# Engaging a tryptophan-lined face of a glyoxalase-like domain with an antibody Fv

The target has a single tryptophan, and it lies close to the end of the chain, on the face where this antibody was modelled to sit. Around it are hydrophobic side chains, several glutamates and a glycine-rich loop, so a binder meets grease, negative charge and exposed backbone within one footprint. The target is a glyoxalase-like domain protein from Bacteria, and the binder is an antibody Fv made of a VH and a VL. Every structure and every verdict on binding here was computed; nothing was measured.

Target sequence: MQTHYLEIVTPDVDATCSALERIHGTTFSDPQMELGDARIAEMSDGGTIGVRAPMHSAEEAVARPYVLVEDIDAAVEAAREAGGEIALPPMEIPGRGKCAIYLLGGNQFGLWQTLP

Starting binder: VH: EVQLVESGAEVKKPGASVKVSCKASGYSFLNGKIHWVRQAPGQRLEWMGWIKPNNGETKYSQKFQDRVTITRDTSASTAYMELSSLRSEDTAIYYCARIVGVYAYFPGKYLLIDLQYWGQGTLVTVSS VL: QSALTQPASVSGSPGQSITISCTGTSSEIGDGSLLSWFQQHPGKAPKLMLYDVSNRASGVSSRFSGSKSGNTASLTISGLQAEDEADYYCSSEDGDGVKVFGGGTKLTVL

Predicted starting complex, target first:
């Protein structure tokens, strides 16, 4: 099991990025449009962390992990069978693959299928 | 199957309190929010408030904030609405309802689904 | 004042189209709010028909459609059927999580 993307939603993007740069000795990119203007940094294990602003005034701050999967349709079905509630079915992120979101135990979990 | 099952009808006298329960099944109770909405006979729907079961956070309608308390018991997958200092105008059907969805990025759109699942309603009658 | 304004009643004949309006302030119906429509038959709980102006809830017929212009949202029912006779409520949730319902519209199918 590998976290491919960790999405941090916060109203304080630049402050959060600066703090994480100081804490972990990393560098965040310029905003990436296909990820909702998230600023991203590579993690040492090959995953990516992205920090973005809420897209709606009612959107709450969240840390949402996206686990790498080979077949997102099968993974969504497995999540549903395990008692997960599908909140976002597989959707394309241009140039980056497909994502889905399910709810389990009061938390949001992501699934990510990269491009072939 | 997602279900919200409410407690049975109640008859109360003015000045008393009532506590209606809403038992959730078919999903993880900690997900999302549970709202309480009432409807007096022949009247409009009135929003009373919500609770986030995962942390107990609540929001109350300004009209009811002095008399309503919304709680939950996570081990029982149950939310509760308590209305105090009852009056005859509090005679109504009380519903619990659940929002489904998340805010997620994809170009130009948010995904949040409104109150999709409703309990069957609990009639509370306040009479002298 | 925290209620959305709807007509008290509308009527139509089977097969016709009807529209129900819902008017509020810019904070109630503007771009930062969640606007929805609910159908309620007598003795039943409300049923979500549309959310976020125009998205149909699961299992809702394509005869139901929604739109918004300025501070007025509209629910349109085409191909009117007898079972569409019900009360219809619009609802708004603002960015602070405060929810409000309209006064309701009784739809009569003649």

Residues are numbered sequentially along each chain, not by an antibody scheme. The tryptophan is W112. In the starting model, the long CDR-H3 of VH did most of the work. F106 packed against target L88 and M91, Y103 covered H56, A58 and E59, and R98 formed a salt bridge with E85. From CDR-H2, VH K52 paired with target E60, while CDR-H1 lay along the loop at G105 and G106. The VL contributed little beyond a backbone hydrogen bond from G32 to H56.

## The end of CDR-H3, beside I86 and A87

Trial 1 made one mutation, L to R at position 115 in VH. The mutant was a much better predicted binder than the starting design and became the incumbent. L115 had made no lasting contact with the target, and R115 did little more than graze I86 and A87. More changed in CDR-H1, where VH Y27 now packed against target E85, and S28 gained a backbone hydrogen bond to E85 and packing against L103. VH V102 lost its contact with A87, and the Y110 side chain lost its hydrogen bond to the backbone of M55. The new CDR-H1 contacts may have contributed, but the direct contacts of R115 were too slight to explain so large a gain.

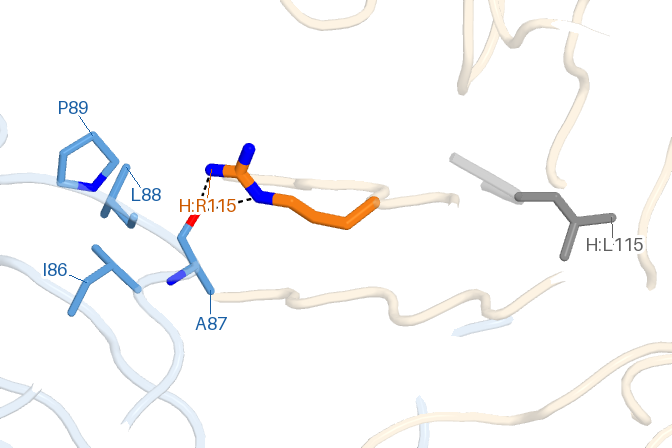
VH L115R, with the old side chain in gray, the new one in orange and target residues I86, A87, L88 and P89 in blue; the old binder is laid onto the new pose. In every panel, a dashed line is a polar contact in that particular model; only those that persist from model to model count as bonds in the text.

## CDR-H1 and its neighbors, over the glycine loop

Trial 2 combined two VH mutations, N to I at position 31 and K to R at position 52. Predicted binding was weaker, and the incumbent stayed. The N31 side chain had hydrogen-bonded to the backbone of target G106 and N107 while packing against L103 and G106. I31 kept the packing but, having no polar group, could not make those hydrogen bonds, which probably cost something. R52 preserved the salt bridge with E60. CDR-H1 also shifted: Y27 and S28 lost their contacts with E85, although S28 found new ones at G105 and G106. The two mutations were not separated, so neither can be blamed alone.

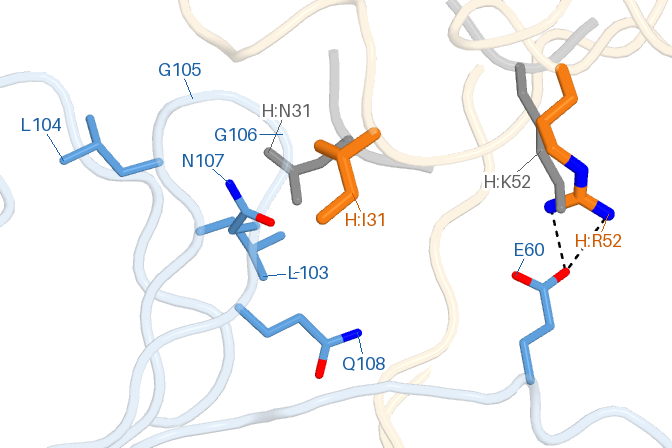
VH N31I and K52R, with target residues E60, L103, L104, G105, G106, N107 and Q108.

Trial 3 also paired two VH mutations, L to I at position 30 and Y to I at position 103. Together they were predicted to destabilize the complex severely, so the incumbent stayed. I30 still packed against target G105 and reached G106 as well. The larger local change was at 103, in CDR-H3. Y103 had made backbone hydrogen bonds to R52 and R64 and had laid its ring against H56, A58 and E59, whereas I103 was left merely close to R64. Isoleucine is smaller and has no aromatic ring, a likely reason for the lost surface. The CDR-H1 contacts with E85 and L103 vanished too, and the pairing leaves the blame unassigned.

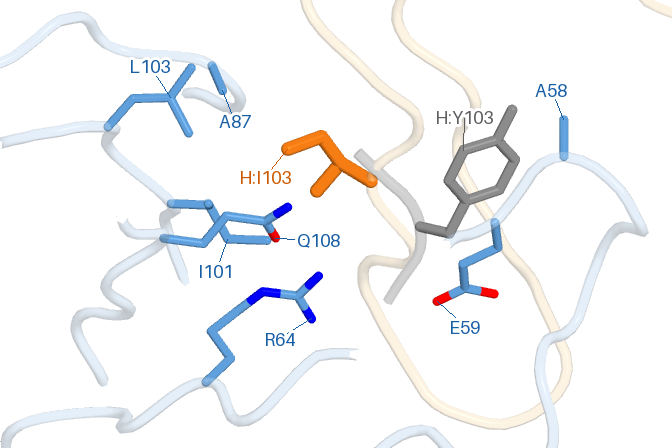
VH Y103I, with target residues A58, E59, R64, A87, I101, L103 and Q108.

Trial 4 joined Y to H at position 27 in VH with G to L at position 32 in VL. Predicted binding was essentially unchanged, and the incumbent was kept. VH Y27 had packed against target E85, while H27 turned up against G83. VL G32 had made a backbone hydrogen bond to S57, and L32 made no stable contact. VH S28 lost its contacts with E85, L103 and G105. In return, VH N31 hydrogen-bonded to E85 and VL S33 to H56. These new polar contacts may have offset the losses, though two opposing effects could also be hidden in the pair.

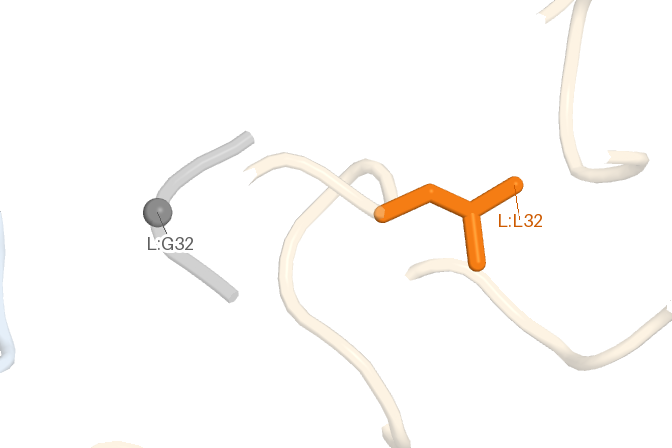
VL G32L, with the old binder laid onto the new pose; no target residue is close enough to be drawn.

Trial 5 changed S to R at position 28 in VH. This was a far poorer predicted binder, and the incumbent held. S28 had made a backbone hydrogen bond to target E85, packed against L103 and used its side chain to hydrogen-bond to the backbone of G105. R28 only brushed G105. The contacts of VH Y27 with E85 and of N31 with the backbone of N107 went as well. Arginine is much larger than serine, and its bulk probably did not suit this close-fitting spot, even with an acidic residue nearby.

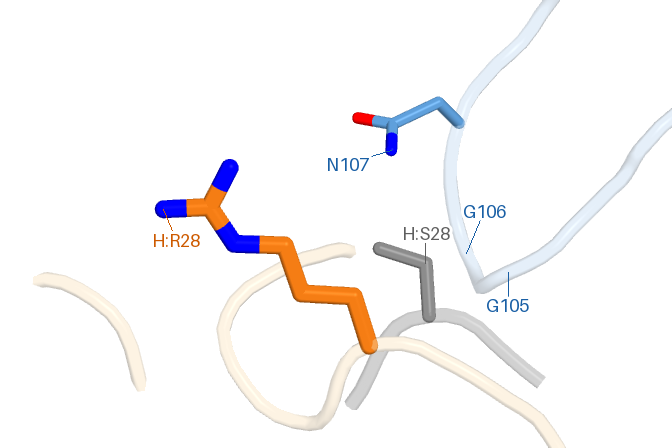
VH S28R, with target residues G105, G106 and N107; the old binder is laid onto the new pose.

## The middle of CDR-H3 and the tip of CDR-L1

Trial 6 paired G to K at position 108 in VH with G to A at position 32 in VL. The result was a predicted loss, and the incumbent stayed. VH G108 had shared a backbone-to-backbone hydrogen bond with target E34, and K108 made no lasting contact. VL A32 kept the backbone hydrogen bond to S57. Nearby, VH Y105 lost its backbone hydrogen bond to E7 and its packing against R52. The bulk of lysine where there had been no side chain may have disturbed the loop, but the pair was not split.

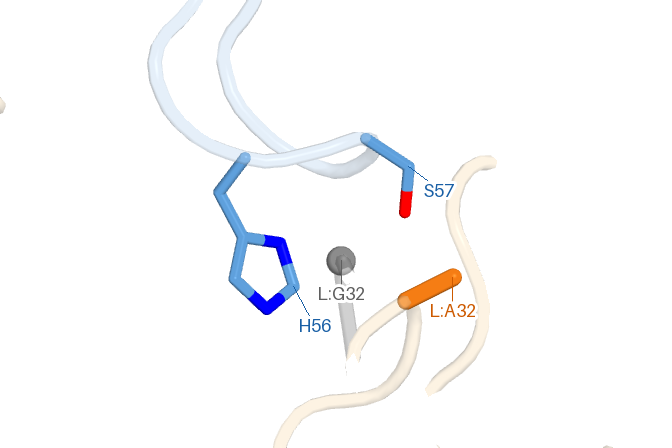
VL G32A, with target residues H56 and S57.

Trial 7 changed I to F at position 113 in VH. The mutant was a poorer predicted binder, and the incumbent remained. Both I113 and F113 packed against target L88, so the main local contact survived. VH V102 gained A87, while Y105 lost its backbone hydrogen bond to E7. The larger phenylalanine may have fitted less easily, though the contacts offer only modest support for that.

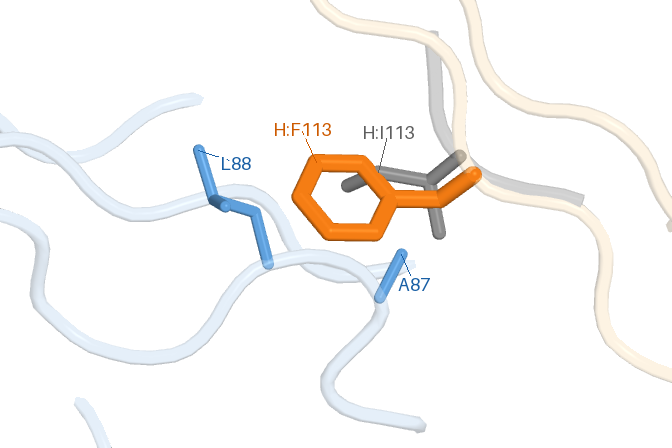
VH I113F, with target residues A87 and L88.

Trial 8 put R at the same VH position in place of I113. The complex was again predicted to be destabilized, and the incumbent stood. Where I113 had packed against target L88, R113 merely skimmed A87, L88 and P89. VH P107 and Y110 picked up I93 and H56, but Y103 lost its backbone hydrogen bond to R52. A charged side chain is probably a poor match for this hydrophobic patch.

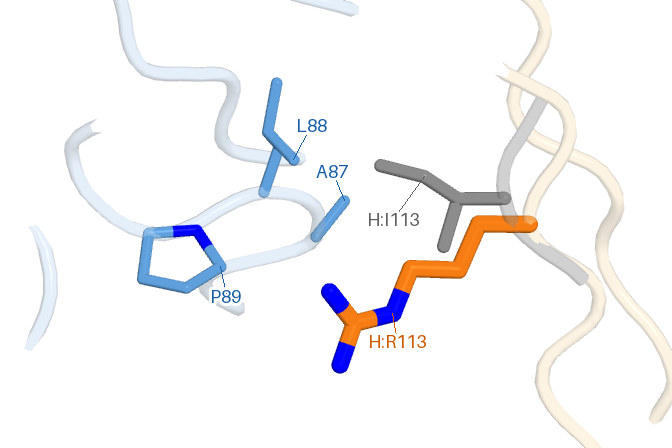
VH I113R, with target residues A87, L88 and P89.

## The hydrophobic pocket around W112

Trial 9 combined F to L at position 106 in VH with G to S at position 95 in VL. This pair was a better predicted binder and became the new incumbent, so both mutations were carried forward along with VH R115. F106 had packed against target Y66, L88, M91, I93, C99 and W112, while L106 kept only Y66, I93 and C99. VL G95 had hovered near S57 and A58, and S95 packed against S57. VH P107 gained I93, and L111 lost L88. On balance the contacts do not explain the improvement, and neither mutation can be given the credit.

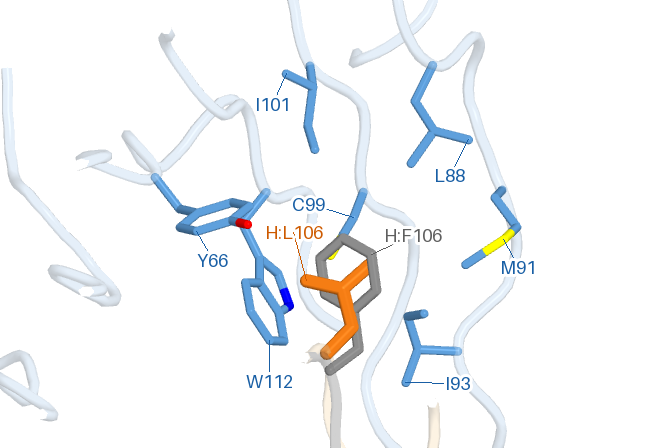
VH F106L, with target residues Y66, L88, M91, I93, C99, I101 and W112.

## Aromatic and small side chains along the VH loops

Trial 10 made two VH mutations, S to E at position 28 and Y to F at position 103. Predicted binding was much weaker, and the incumbent stayed. E28 kept a side-chain hydrogen bond to the backbone of target G105, but the backbone hydrogen bond to E85 and the packing against L103 were gone. F103 retained all of Y103's contacts. VH N31 and V100 lost contacts with the glycine loop and L103, while VL E93 and D94 gained A58 and S57. Placing a negative charge near E85 is a plausible cause, but Y103F was never tried alone.

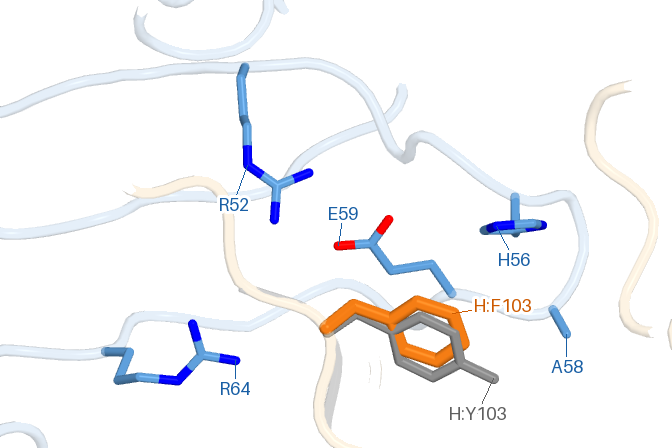
VH Y103F, with target residues R52, H56, A58, E59 and R64.

Trial 11 changed Y to L at position 105 in VH. A large predicted loss followed, leaving the incumbent in place. Y105 had packed against target E34, L35, G36, R52 and M55. L105 still packed against L35, R52 and M55 and kept the backbone hydrogen bond to E7, but lost E34 and G36. VH P107 also let go of I93 and W112. Leucine has no aromatic ring and offers less surface, which probably accounts for part of the loss.

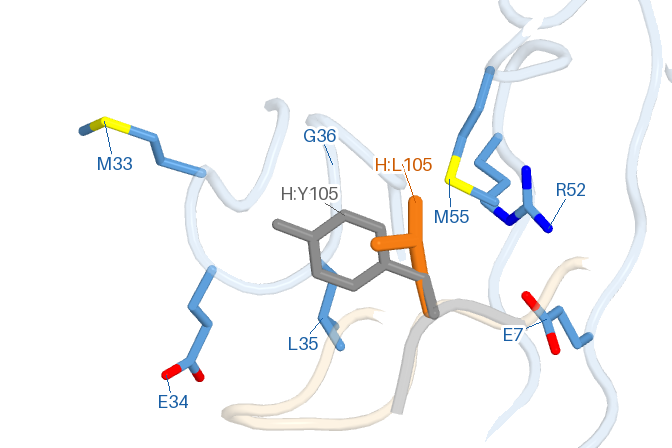
VH Y105L, with target residues E7, M33, E34, L35, G36, R52 and M55.

Trial 12 returned to VH position 106, changing L to Y. It was a far poorer predicted binder, and the incumbent was retained. L106 had packed against target Y66, I93 and C99; Y106 lost all three and packed against M91 instead. VH Y103 and Y105 also lost their backbone hydrogen bonds to R52 and E7. F106 had reached this pocket in the earlier incumbent, so the polar hydroxyl of tyrosine, rather than its ring, may be what fits badly.

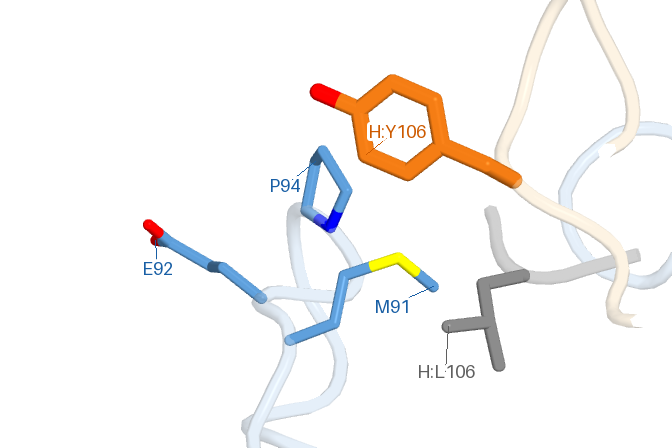
VH L106Y, with target residues M91, E92 and P94; the old binder is laid onto the new pose.

Trial 13 changed A to S at position 104 in VH. The complex was predicted to be strongly destabilized, and the incumbent stayed. A104 had lain close to target E7, R52, R64, Y66 and I101 without firm packing. S104 was near only R52, L88 and I101. Serine adds a small polar group, but the contacts do not account for so large an effect.

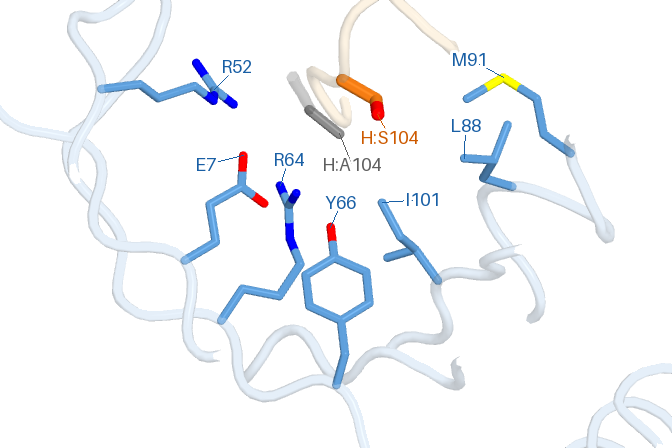
VH A104S, with target residues E7, R52, R64, Y66, L88, M91 and I101.

Trial 14 changed R to Y at position 115 in VH. The outcome was a large predicted loss, and the incumbent was unchanged. In the incumbent, the R115 side chain hydrogen-bonded to the backbone of target I86, but Y115 made no stable contact. VH S28 also lost its backbone hydrogen bond to E85, V100 lost L103, and I113 lost A87. Losing arginine's long, charged side chain probably mattered, as neither leucine nor tyrosine found a lasting partner here.

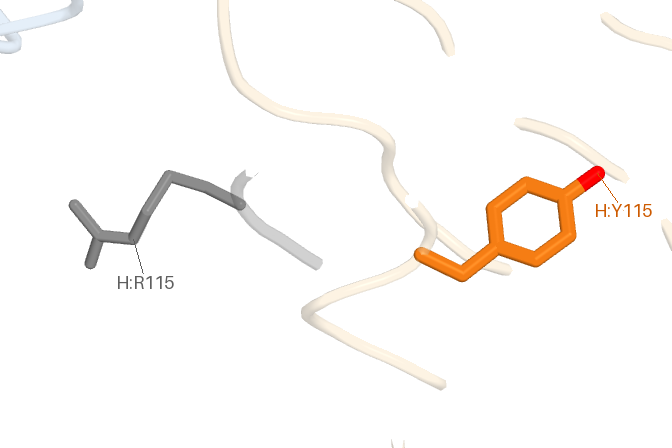
VH R115Y, with the old binder laid onto the new pose; no target residue is close enough to be drawn.

## The best design

The best design overall was the one from trial 9. It differs from the starting binder by L115R and F106L in VH and G95S in VL, and it is a much better predicted binder than the start.

Final binder: VH: EVQLVESGAEVKKPGASVKVSCKASGYSFLNGKIHWVRQAPGQRLEWMGWIKPNNGETKYSQKFQDRVTITRDTSASTAYMELSSLRSEDTAIYYCARIVGVYAYLPGKYLLIDRQYWGQGTLVTVSS VL: QSALTQPASVSGSPGQSITISCTGTSSEIGDGSLLSWFQQHPGKAPKLMLYDVSNRASGVSSRFSGSKSGNTASLTISGLQAEDEADYYCSSEDSDGVKVFGGGTKLTVL

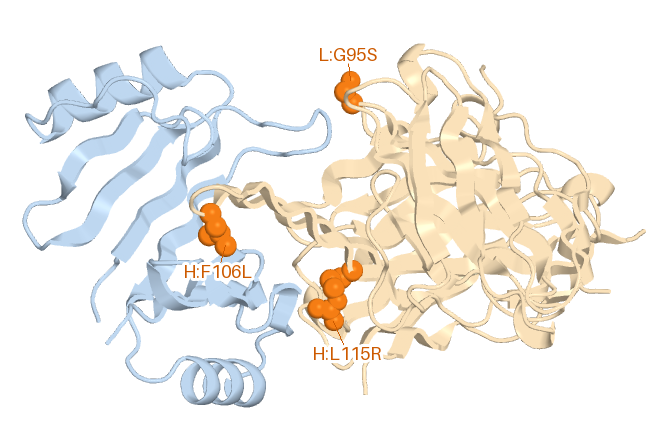
The whole final complex, with the target in pale blue, the binder in pale orange and the side chains that differ from the start as orange spheres.

## What this target wants from a binder

The predictions favor a VH-led interface. At VH 115 they favor arginine over leucine and tyrosine. Near W112, leucine at VH 106 is favored over tyrosine; its edge over phenylalanine is less certain, because that swap came with VL G95S. Tyrosine at VH 105 is favored over leucine for covering the surface around L35 and M55. Tyrosine at VH 103 looks valuable too, though both of its replacements came with a second mutation.

Small residues matter where the chains run close. Serine at VH 28 is favored over arginine, and probably over glutamate, while alanine at VH 104 is favored over serine. Glycine at VH 108 may be worth keeping for its backbone contact with E34. Isoleucine at VH 113 suits the patch at A87 and L88 better than phenylalanine or arginine.

On the charged and polar side, basic residues at VH 52 and 98 answer E60 and E85, and asparagine at VH 31 reaches the backbone of the glycine loop, though its value was not isolated. VL 32 seems more tolerant, again judged only from paired mutations. The changes to avoid are bulk or added charge at VH 28, charge against the L88 patch, and a tyrosine in the pocket beside W112.